# Shaping a minibinder for the PTS transporter subunit EIIB

The target is the EIIB subunit of a PTS transporter from Ruminococcus gnavus, or possibly one domain of it. Its binding site spans strands, adjoining loops and part of a helix.

Target sequence: MAEAVKDYQKLEHDIIRLAGGADNIASAQRCATRLRLVLKNTPGQAEEKIKALPGVITVVQKQGQFQVVIGNHVGDVFEAVSAELETNKKTEQEERPKKKKTC

Starting minibinder, 90 residues: SKRRMMVMEMEELSDEILANLRKQPKLGLEVSLDVFEFVLRDLFGDSIEDMFDEGKISAKERRLMKKDMRAVIRMQRRRHKALRKAIANQ

Co-folded model of the target and the binder:
């Protein structure tokens, strides 16, 4: 059984749930090591709960963004997040940029 | 000073990361020893460039802050390696 793949899907679901649900996430982007979320409202203790998830290195809140540090596997997590958040949005499905500005 | 403040921030974040890896031994063993290079360059590299672009630091200060960042990365890699060894010896 491919446990690593299931772990990223579970990790993605847990992040979205603890971040207040898909409706609470205005946008999702990624950097080389970070999943960057813009939240409409930051749930209480979201940072502490997400930090505790298996596979999360840490959480940083910076410049109005909720940033989940995952490391080299952030791409797999971001693809799962994007699929769950965006059924009809096309701008994020083609893009896996390293950076569009210094991130 | 900006250099000292950034080093303190990098060290504080690094301490938090190592504590999280200690709480998750499987993650502590599986995460690449390059994790601090990736994370610290990703977070603090942007901050250095922003400060330079905004004129808040000189080109010399930019180079020195990058040198500081590399030194912090090297130390945290050493700490991570020691942690892996400690986990393996449990």
């Amino acid at each position: 059984m491919a446990e690593a793949v299931k772990d990223y899907q579970k990790l993605e679901h847990d992040i979205i749930r603890l971040a207040g649900g898909a409706d609470n996430i205005a946008s999702a982007q990624r950097c080389a090591t970070r999943l960057r979320l813009v939240l409409k409202n930051t749930p209480g203790q979201a940072e502490e709960k997400i930090k505790a998830l298996p596979g999360v290195i840490t959480v940083v809140q910076k410049q109005g963004q909720f940033q989940v540090v995952i490391g080299n596997h952030v791409g797999d997590v971001f693809e799962a997040v994007s699929a769950e958040l965006e059924t009809n949005k096309k701008t994020e499905q083609e893009e896996r940029p390293k950076k569009k500005k210094t991130c | 000073s900006k250099r000292r403040m950034m080093v303190m921030e990098m060290e504080e974040l690094s301490d938090e990361i190592l504590a999280n890896l200690r709480k998750q031994p499987k993650l502590g063993l599986e995460v690449s020893l390059d994790v601090f290079e990736f994370v610290l360059r990703d977070l603090f590299g942007d901050s250095i460039e922003d400060m330079f672009d905004e004129g808040k630091i000189s080109a010399k200060e930019r180079r020195l802050m990058k040198k500081d960042m590399r030194a912090v990365i090297r130390m945290q890699r050493r700490r991570h390696k020691a942690l892996r060894k400690a986990i393996a010896n449990q």

Initially, the binder's first helix lies against target Lys51, Ile57 and Thr58, while its third meets target Thr33 and Arg34. Every structure and outcome here is computed rather than measured. Each trial modifies the reference, the best design so far, and is compared with it.

## Along the binder's helices

Problem: Is V39Y predicted to be beneficial, detrimental or neutral?

Solution: Detrimental. Binder Val39, in helix 3, rests against target Thr33. With tyrosine there is no reliable pose, perhaps because the ring needs more room than valine does.

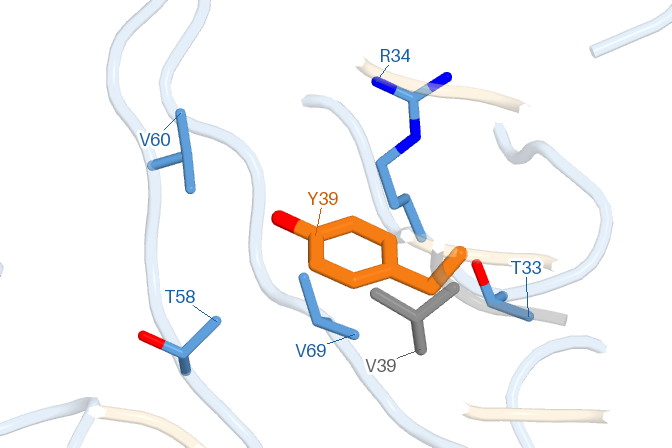
V39Y, with the old side chain gray, the new one orange, and target residues including Thr33 and Val69 blue. In every panel, a dashed line is a polar contact in that particular model; the text counts only contacts that most of the models share.

Problem: What do E16Y and L43H together do to predicted affinity?

Solution: They lower it. Binder Glu16 forms a salt bridge with target Lys51 and a hydrogen bond with target Thr58, while binder Leu43 grazes the target's strands. Losing the charge pair may hurt, but the pose is uncertain and neither swap is isolated.

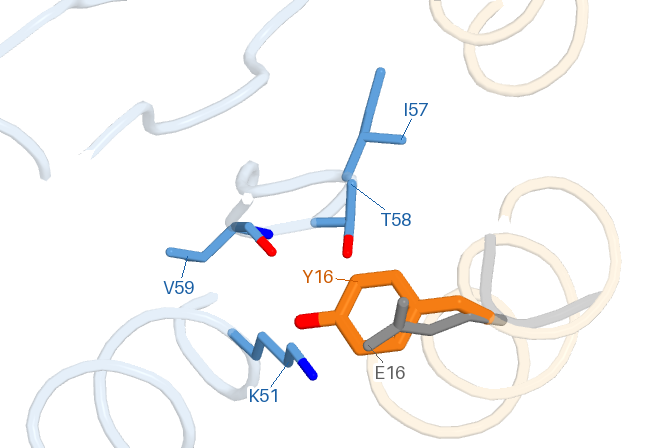
E16Y overlaid on the reference pose, near target Lys51 and Thr58.

Problem: Is modelled complex formation favoured or disfavoured by V39E with L43E?

Solution: Disfavoured. Two hydrophobic binder residues near target Thr33 and Val60 become acids, and no convincing pose emerges. Partly burying their charges may be costly.

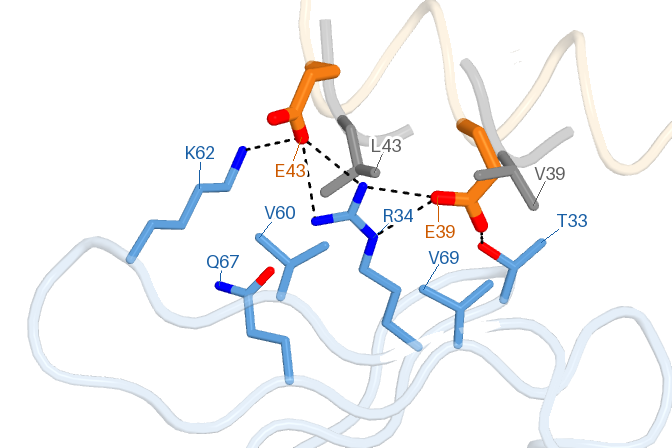
V39E and L43E near target Thr33, Arg34 and Val60.

Problem: Which prediction fits L27A: beneficial, detrimental or neutral?

Solution: Roughly neutral, so the reference stays. Alanine loses helix 2's packing against target Gly55, and the binder shifts, dropping hydrogen bonds to the target backbone. New packing of binder Leu13 on target Thr58 and binder Phe38 on target Ala32 may compensate.

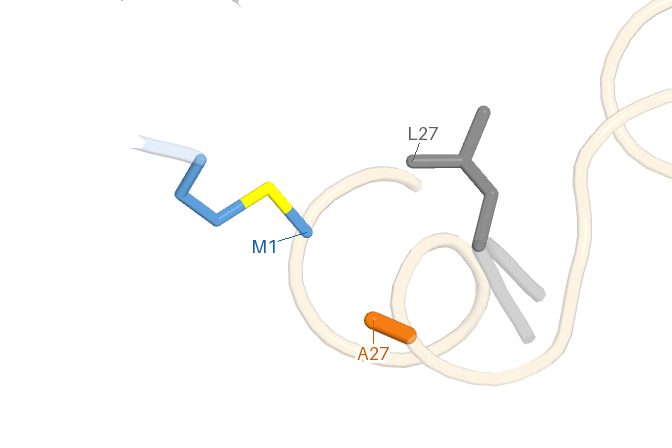
L27A near target Met1, with the old binder overlaid on the new pose.

Problem: How does N20L affect expected affinity?

Solution: It lowers it. Binder Asn20, in helix 1, hydrogen-bonds to the backbone of target Ile57. Leucine's side chain cannot, and losing that bond without compensation may explain the unreliable pose.

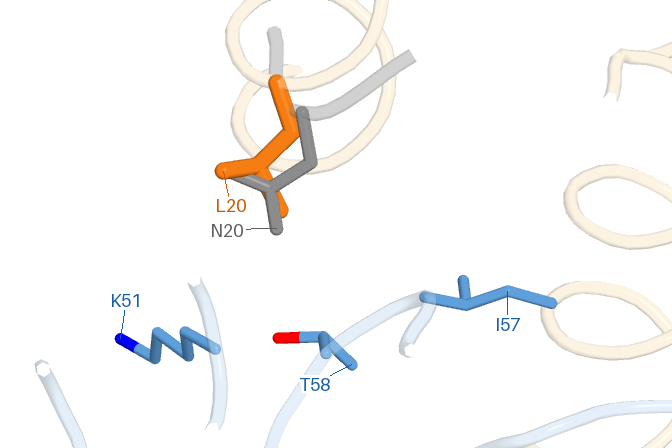
N20L overlaid on the reference pose, near target Ile57.

Problem: Does L43G favour or disfavour the predicted complex?

Solution: It strongly disfavours it. Binder Leu43 only brushes target Arg34, Val60, Lys62 and Gln67, yet glycine leaves no dependable pose. Besides removing those light contacts, flexible glycine may destabilise helix 3.

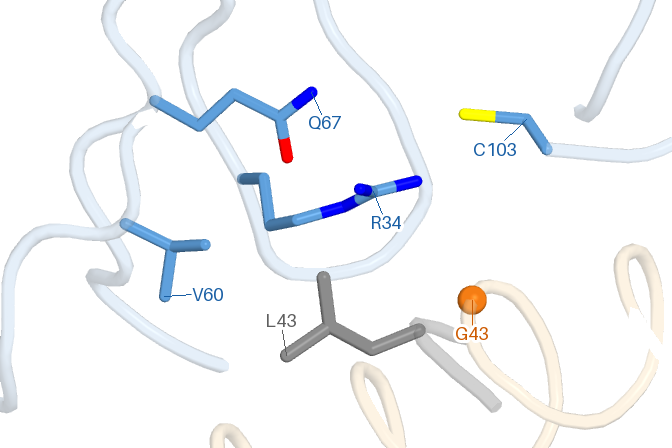
L43G overlaid on the reference pose, near target Arg34 and Val60.

Problem: Is the computed effect of D42E beneficial, detrimental or neutral?

Solution: Detrimental. Binder Asp42 forms a salt bridge with target Arg34. Glutamate keeps the charge but adds a methylene, and the pose becomes uncertain, suggesting that reach matters here.

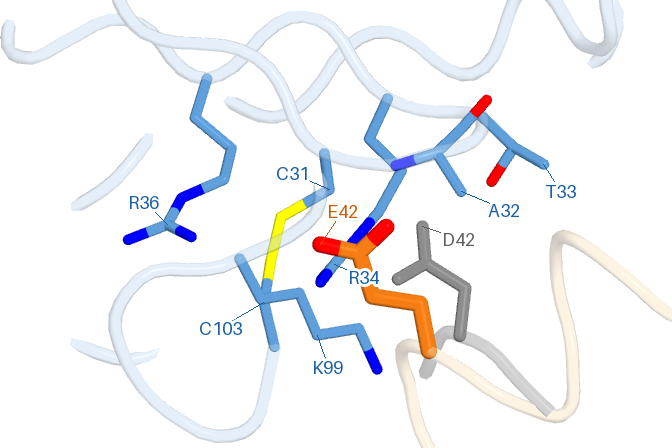
D42E overlaid on the reference pose, near target Thr33 and Arg34.

Problem: What happens to predicted affinity with N20H and S47Y?

Solution: It falls. Rings replace binder Asn20, bonded to the backbone of target Ile57, and binder Ser47, which grazes target Lys62. The variant cannot be placed reliably, and either swap could be responsible.

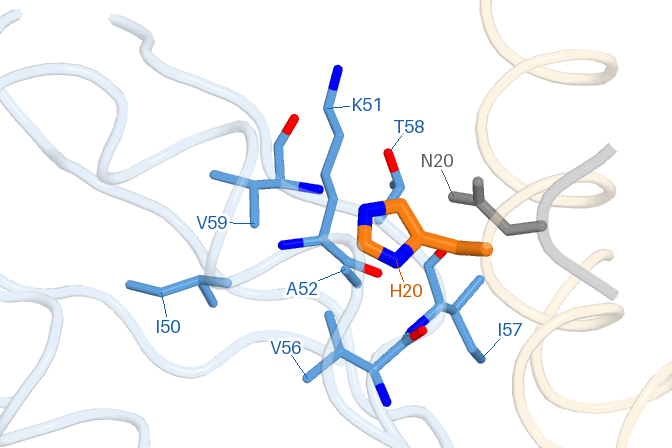
N20H overlaid on the reference pose, near target Val56 and Ile57.

Problem: Is modelled association favoured or disfavoured by I17K with N20E?

Solution: Neither appreciably, and the reference stays. Binder Ile17 touches target Ile57 and Thr58; lysine keeps the former and hydrogen-bonds to the backbone of target Val56. Binder Glu20 has no stable partner. The pose shifts, losing contacts with target Lys51 and Gly55, perhaps offset by binder Leu29 meeting target Tyr8 and Leu11.

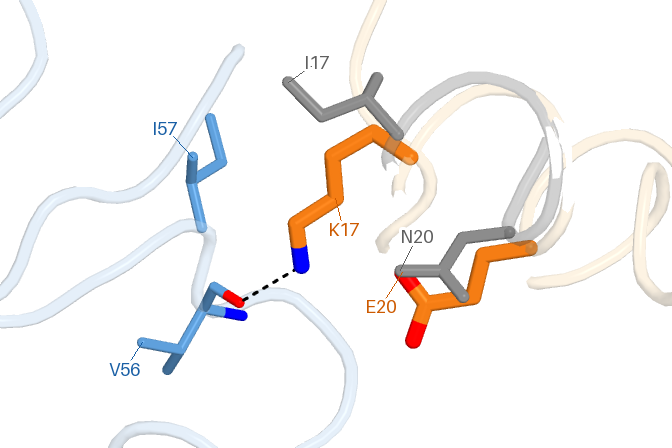
I17K and N20E near target Val56 and Ile57, with the old binder overlaid on the new pose.

## Around target Val60 and Lys62

Problem: Is L43E alone predicted to be beneficial, detrimental or neutral?

Solution: Detrimental. Although target Arg34 and Lys62 border binder Leu43, an acid here yields no trustworthy pose. Together with the glycine trial, this suggests that leucine's hydrophobic bulk is useful.

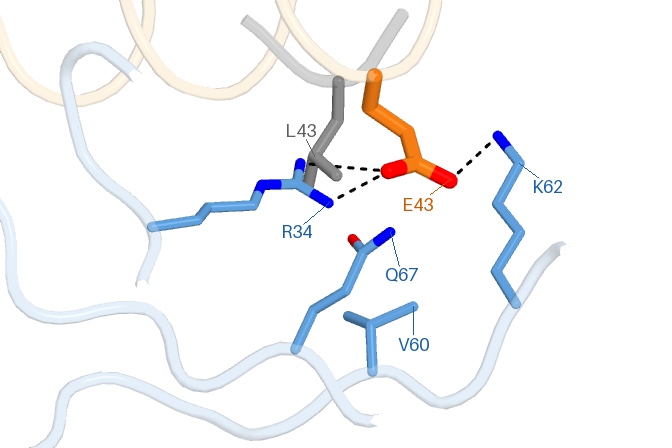
L43E among target Arg34, Val60, Lys62 and Gln67.

Problem: What does S47D do to computed affinity?

Solution: It raises it, and this design becomes the reference. Where serine only skims target Lys62, binder Asp47 forms a salt bridge, the likely source of the gain. Binder Asp50 also gains a hydrogen bond to target Gln63, and binder Asn20 one to the backbone of target Val56, while binder Phe38 reaches target Ala32.

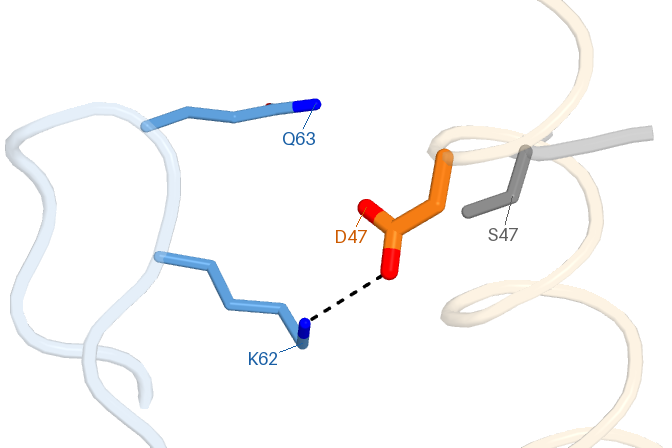
S47D beside target Lys62 and Gln63.

Problem: Is predicted complex formation favoured or disfavoured by L13F?

Solution: Disfavoured. Binder Leu13, in helix 1, sits against target Val60, and phenylalanine also reaches target Thr58. However, the hydrogen bonds to target Val56 and Gln63 disappear, so the larger ring may disturb the wider fit.

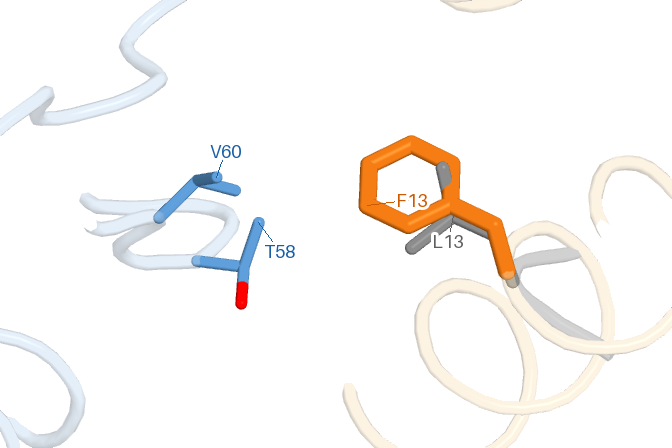
L13F near target Thr58 and Val60, with the old binder overlaid on the new pose.

## The target's loops and neighbouring strands

Problem: Are E30Q and F38L together beneficial, detrimental or neutral in the prediction?

Solution: Beneficial, and both enter the reference. Binder residue 30 gives up a hydrogen bond to target His73 and merely brushes target Ala2. Binder Leu38 keeps phenylalanine's contact with target Thr33 but not Ala32. New hydrogen bonds, from binder Gln24 to the backbone of target Lys51 and binder Asp42 to target Thr33, may outweigh those losses. This trial cannot separate the swaps.

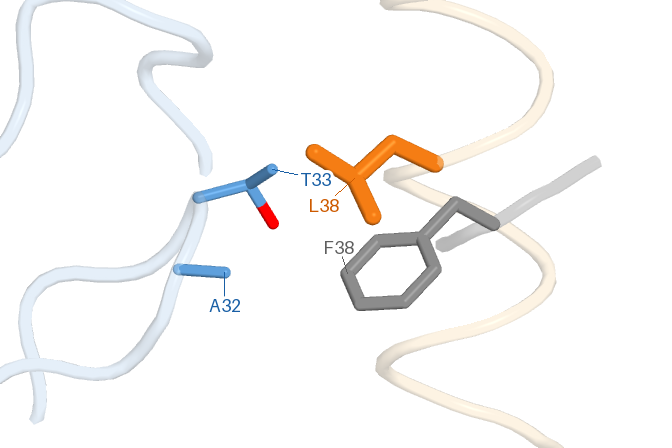
F38L beside target Ala32 and Thr33.

Problem: How do I17A and D50K change expected affinity?

Solution: They lower it sharply. Binder Ala17 still touches target Thr58 but loses Ile57, and binder Lys50 loses aspartate's hydrogen bond to target Gln63. Around target Ile57, binder Leu21 and Val35 replace Val31. Either swap, or both, may cause the drop.

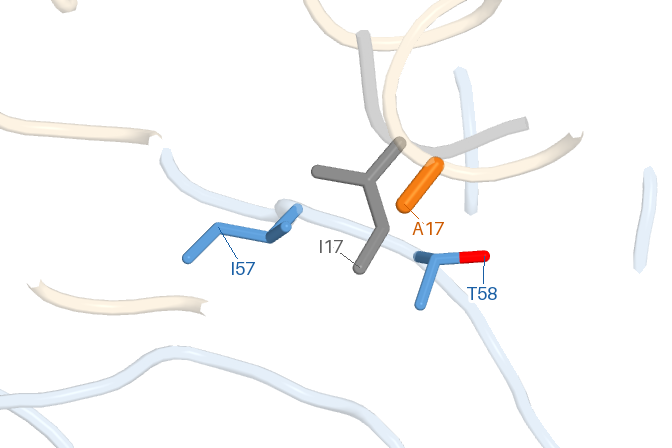
I17A beside target Ile57 and Thr58.

Problem: Does V35E favour or disfavour the modelled complex?

Solution: It favours it, and the swap is kept. Binder Val35 scarcely reaches target Gly71 and Asn72; glutamate lies against both and hydrogen-bonds to the latter's backbone. A longer, polar side chain appears to suit this loop. Binder Asp42 adds a backbone hydrogen bond with target Arg34, although binder Glu16 loses its salt bridge to target Lys51.

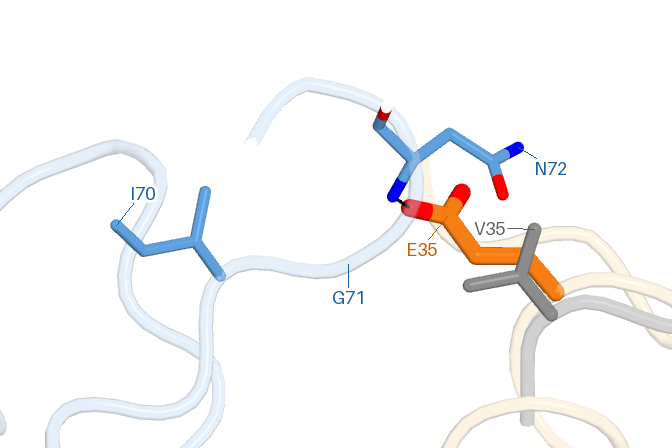
V35E beside target Ile70, Gly71 and Asn72.

## Binder helix 3 and its neighbours

Problem: Is L33P expected to be beneficial, detrimental or neutral?

Solution: About neutral, and it is not kept. Neither side chain at binder position 33 steadily touches the target, though binder Asp46 gains a salt bridge with target Arg36. Proline may be tolerated because it sits near the start of helix 3.

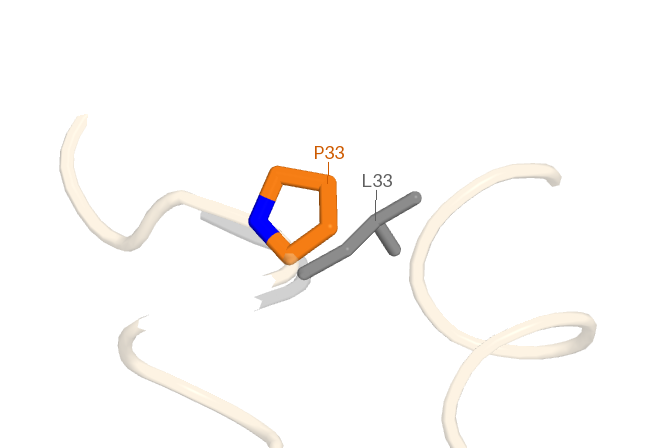
L33P, with no target residue close enough to draw.

Problem: What do D42H and E49Y do to predicted affinity?

Solution: They lower it greatly, leaving no credible pose. Binder Asp42 nestles against target Ala32 and Thr33, hydrogen-bonds to Thr33 and pairs with target Arg34, whereas binder Glu49 has no lasting target contact. Losing the aspartate is the likelier cause, though it is not isolated.

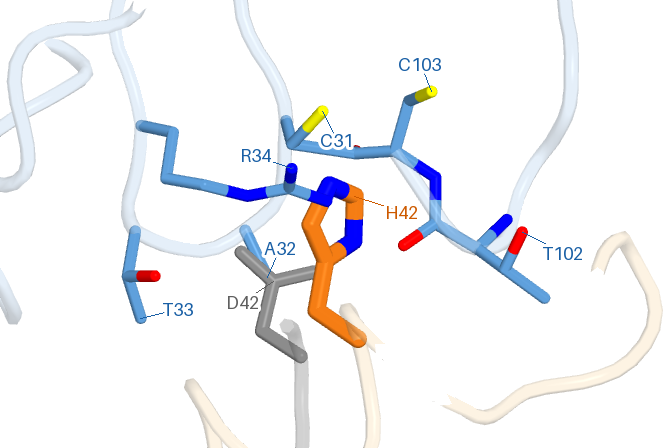
D42H overlaid on the reference pose, near target Ala32, Thr33 and Arg34.

Problem: Is computed complex formation favoured or disfavoured by Q30E?

Solution: Neither, so binder Gln30 stays. Neither residue holds a target contact here, although binder Asp42 loses its packing against target Ala32. This reversal hints that F38L drove the earlier paired gain, though V35E has since changed the context.

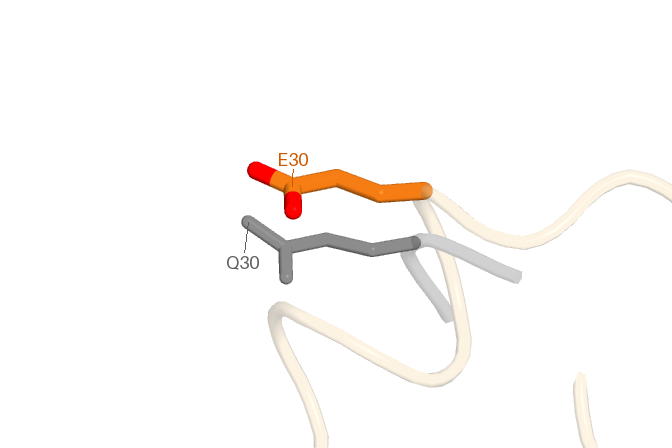
Q30E, with no target residue close enough to draw.

Problem: Which prediction fits K60R: beneficial, detrimental or neutral?

Solution: Strongly detrimental. Binder position 60 lies in helix 4, where neither lysine nor arginine steadily meets the target. The contacts do not explain this result.

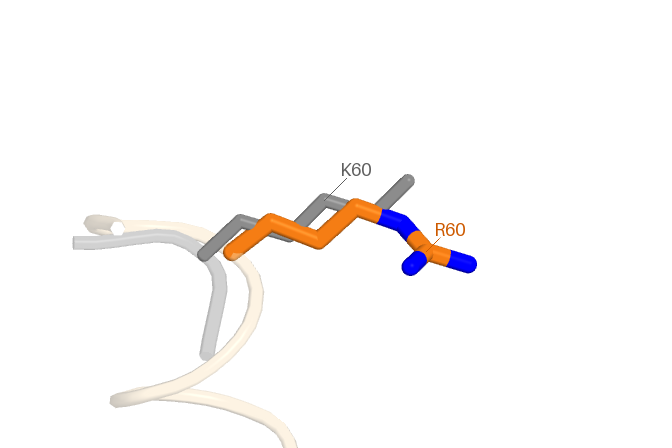
K60R, with the old binder overlaid on the new pose and no target residue near enough to draw.

## The whole interface

The best design carries E30Q, V35E, F38L and S47D. It has a confidently modelled interface and is predicted to bind far better than the start.

Final sequence: SKRRMMVMEMEELSDEILANLRKQPKLGLQVSLDEFELVLRDLFGDDIEDMFDEGKISAKERRLMKKDMRAVIRMQRRRHKALRKAIANQ

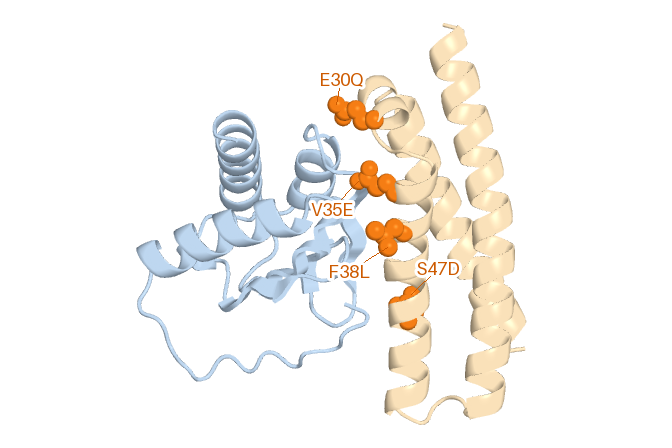
The final complex, with the target pale blue, the binder pale orange and changed side chains as orange spheres.

The predictions favour an acidic face on binder helix 3. Aspartate at 42 fits target Ala32, Thr33 and Arg34; aspartates at 46, 47 and 50 meet target Arg34, Lys62 and Gln63 respectively; and glutamate at 35 reaches the backbone of target Asn72.

Alongside these, they favour moderately sized aliphatic side chains: binder Leu38 and Val39 against target Thr33, binder Leu43 against target Arg34, and binder Leu13, Ile17 and Val31 against target Val60, Thr58 and Ile57. The amides of binder Asn20 and Gln24 bond to the target backbone, while binder positions 27, 30 and 33 appear more tolerant.

The predictions argue against aromatic rings at binder positions 13 and 39, leucine at 20, glycine or glutamate at 43, and arginine at 60. They also discourage replacing binder Asp42, even with another acid.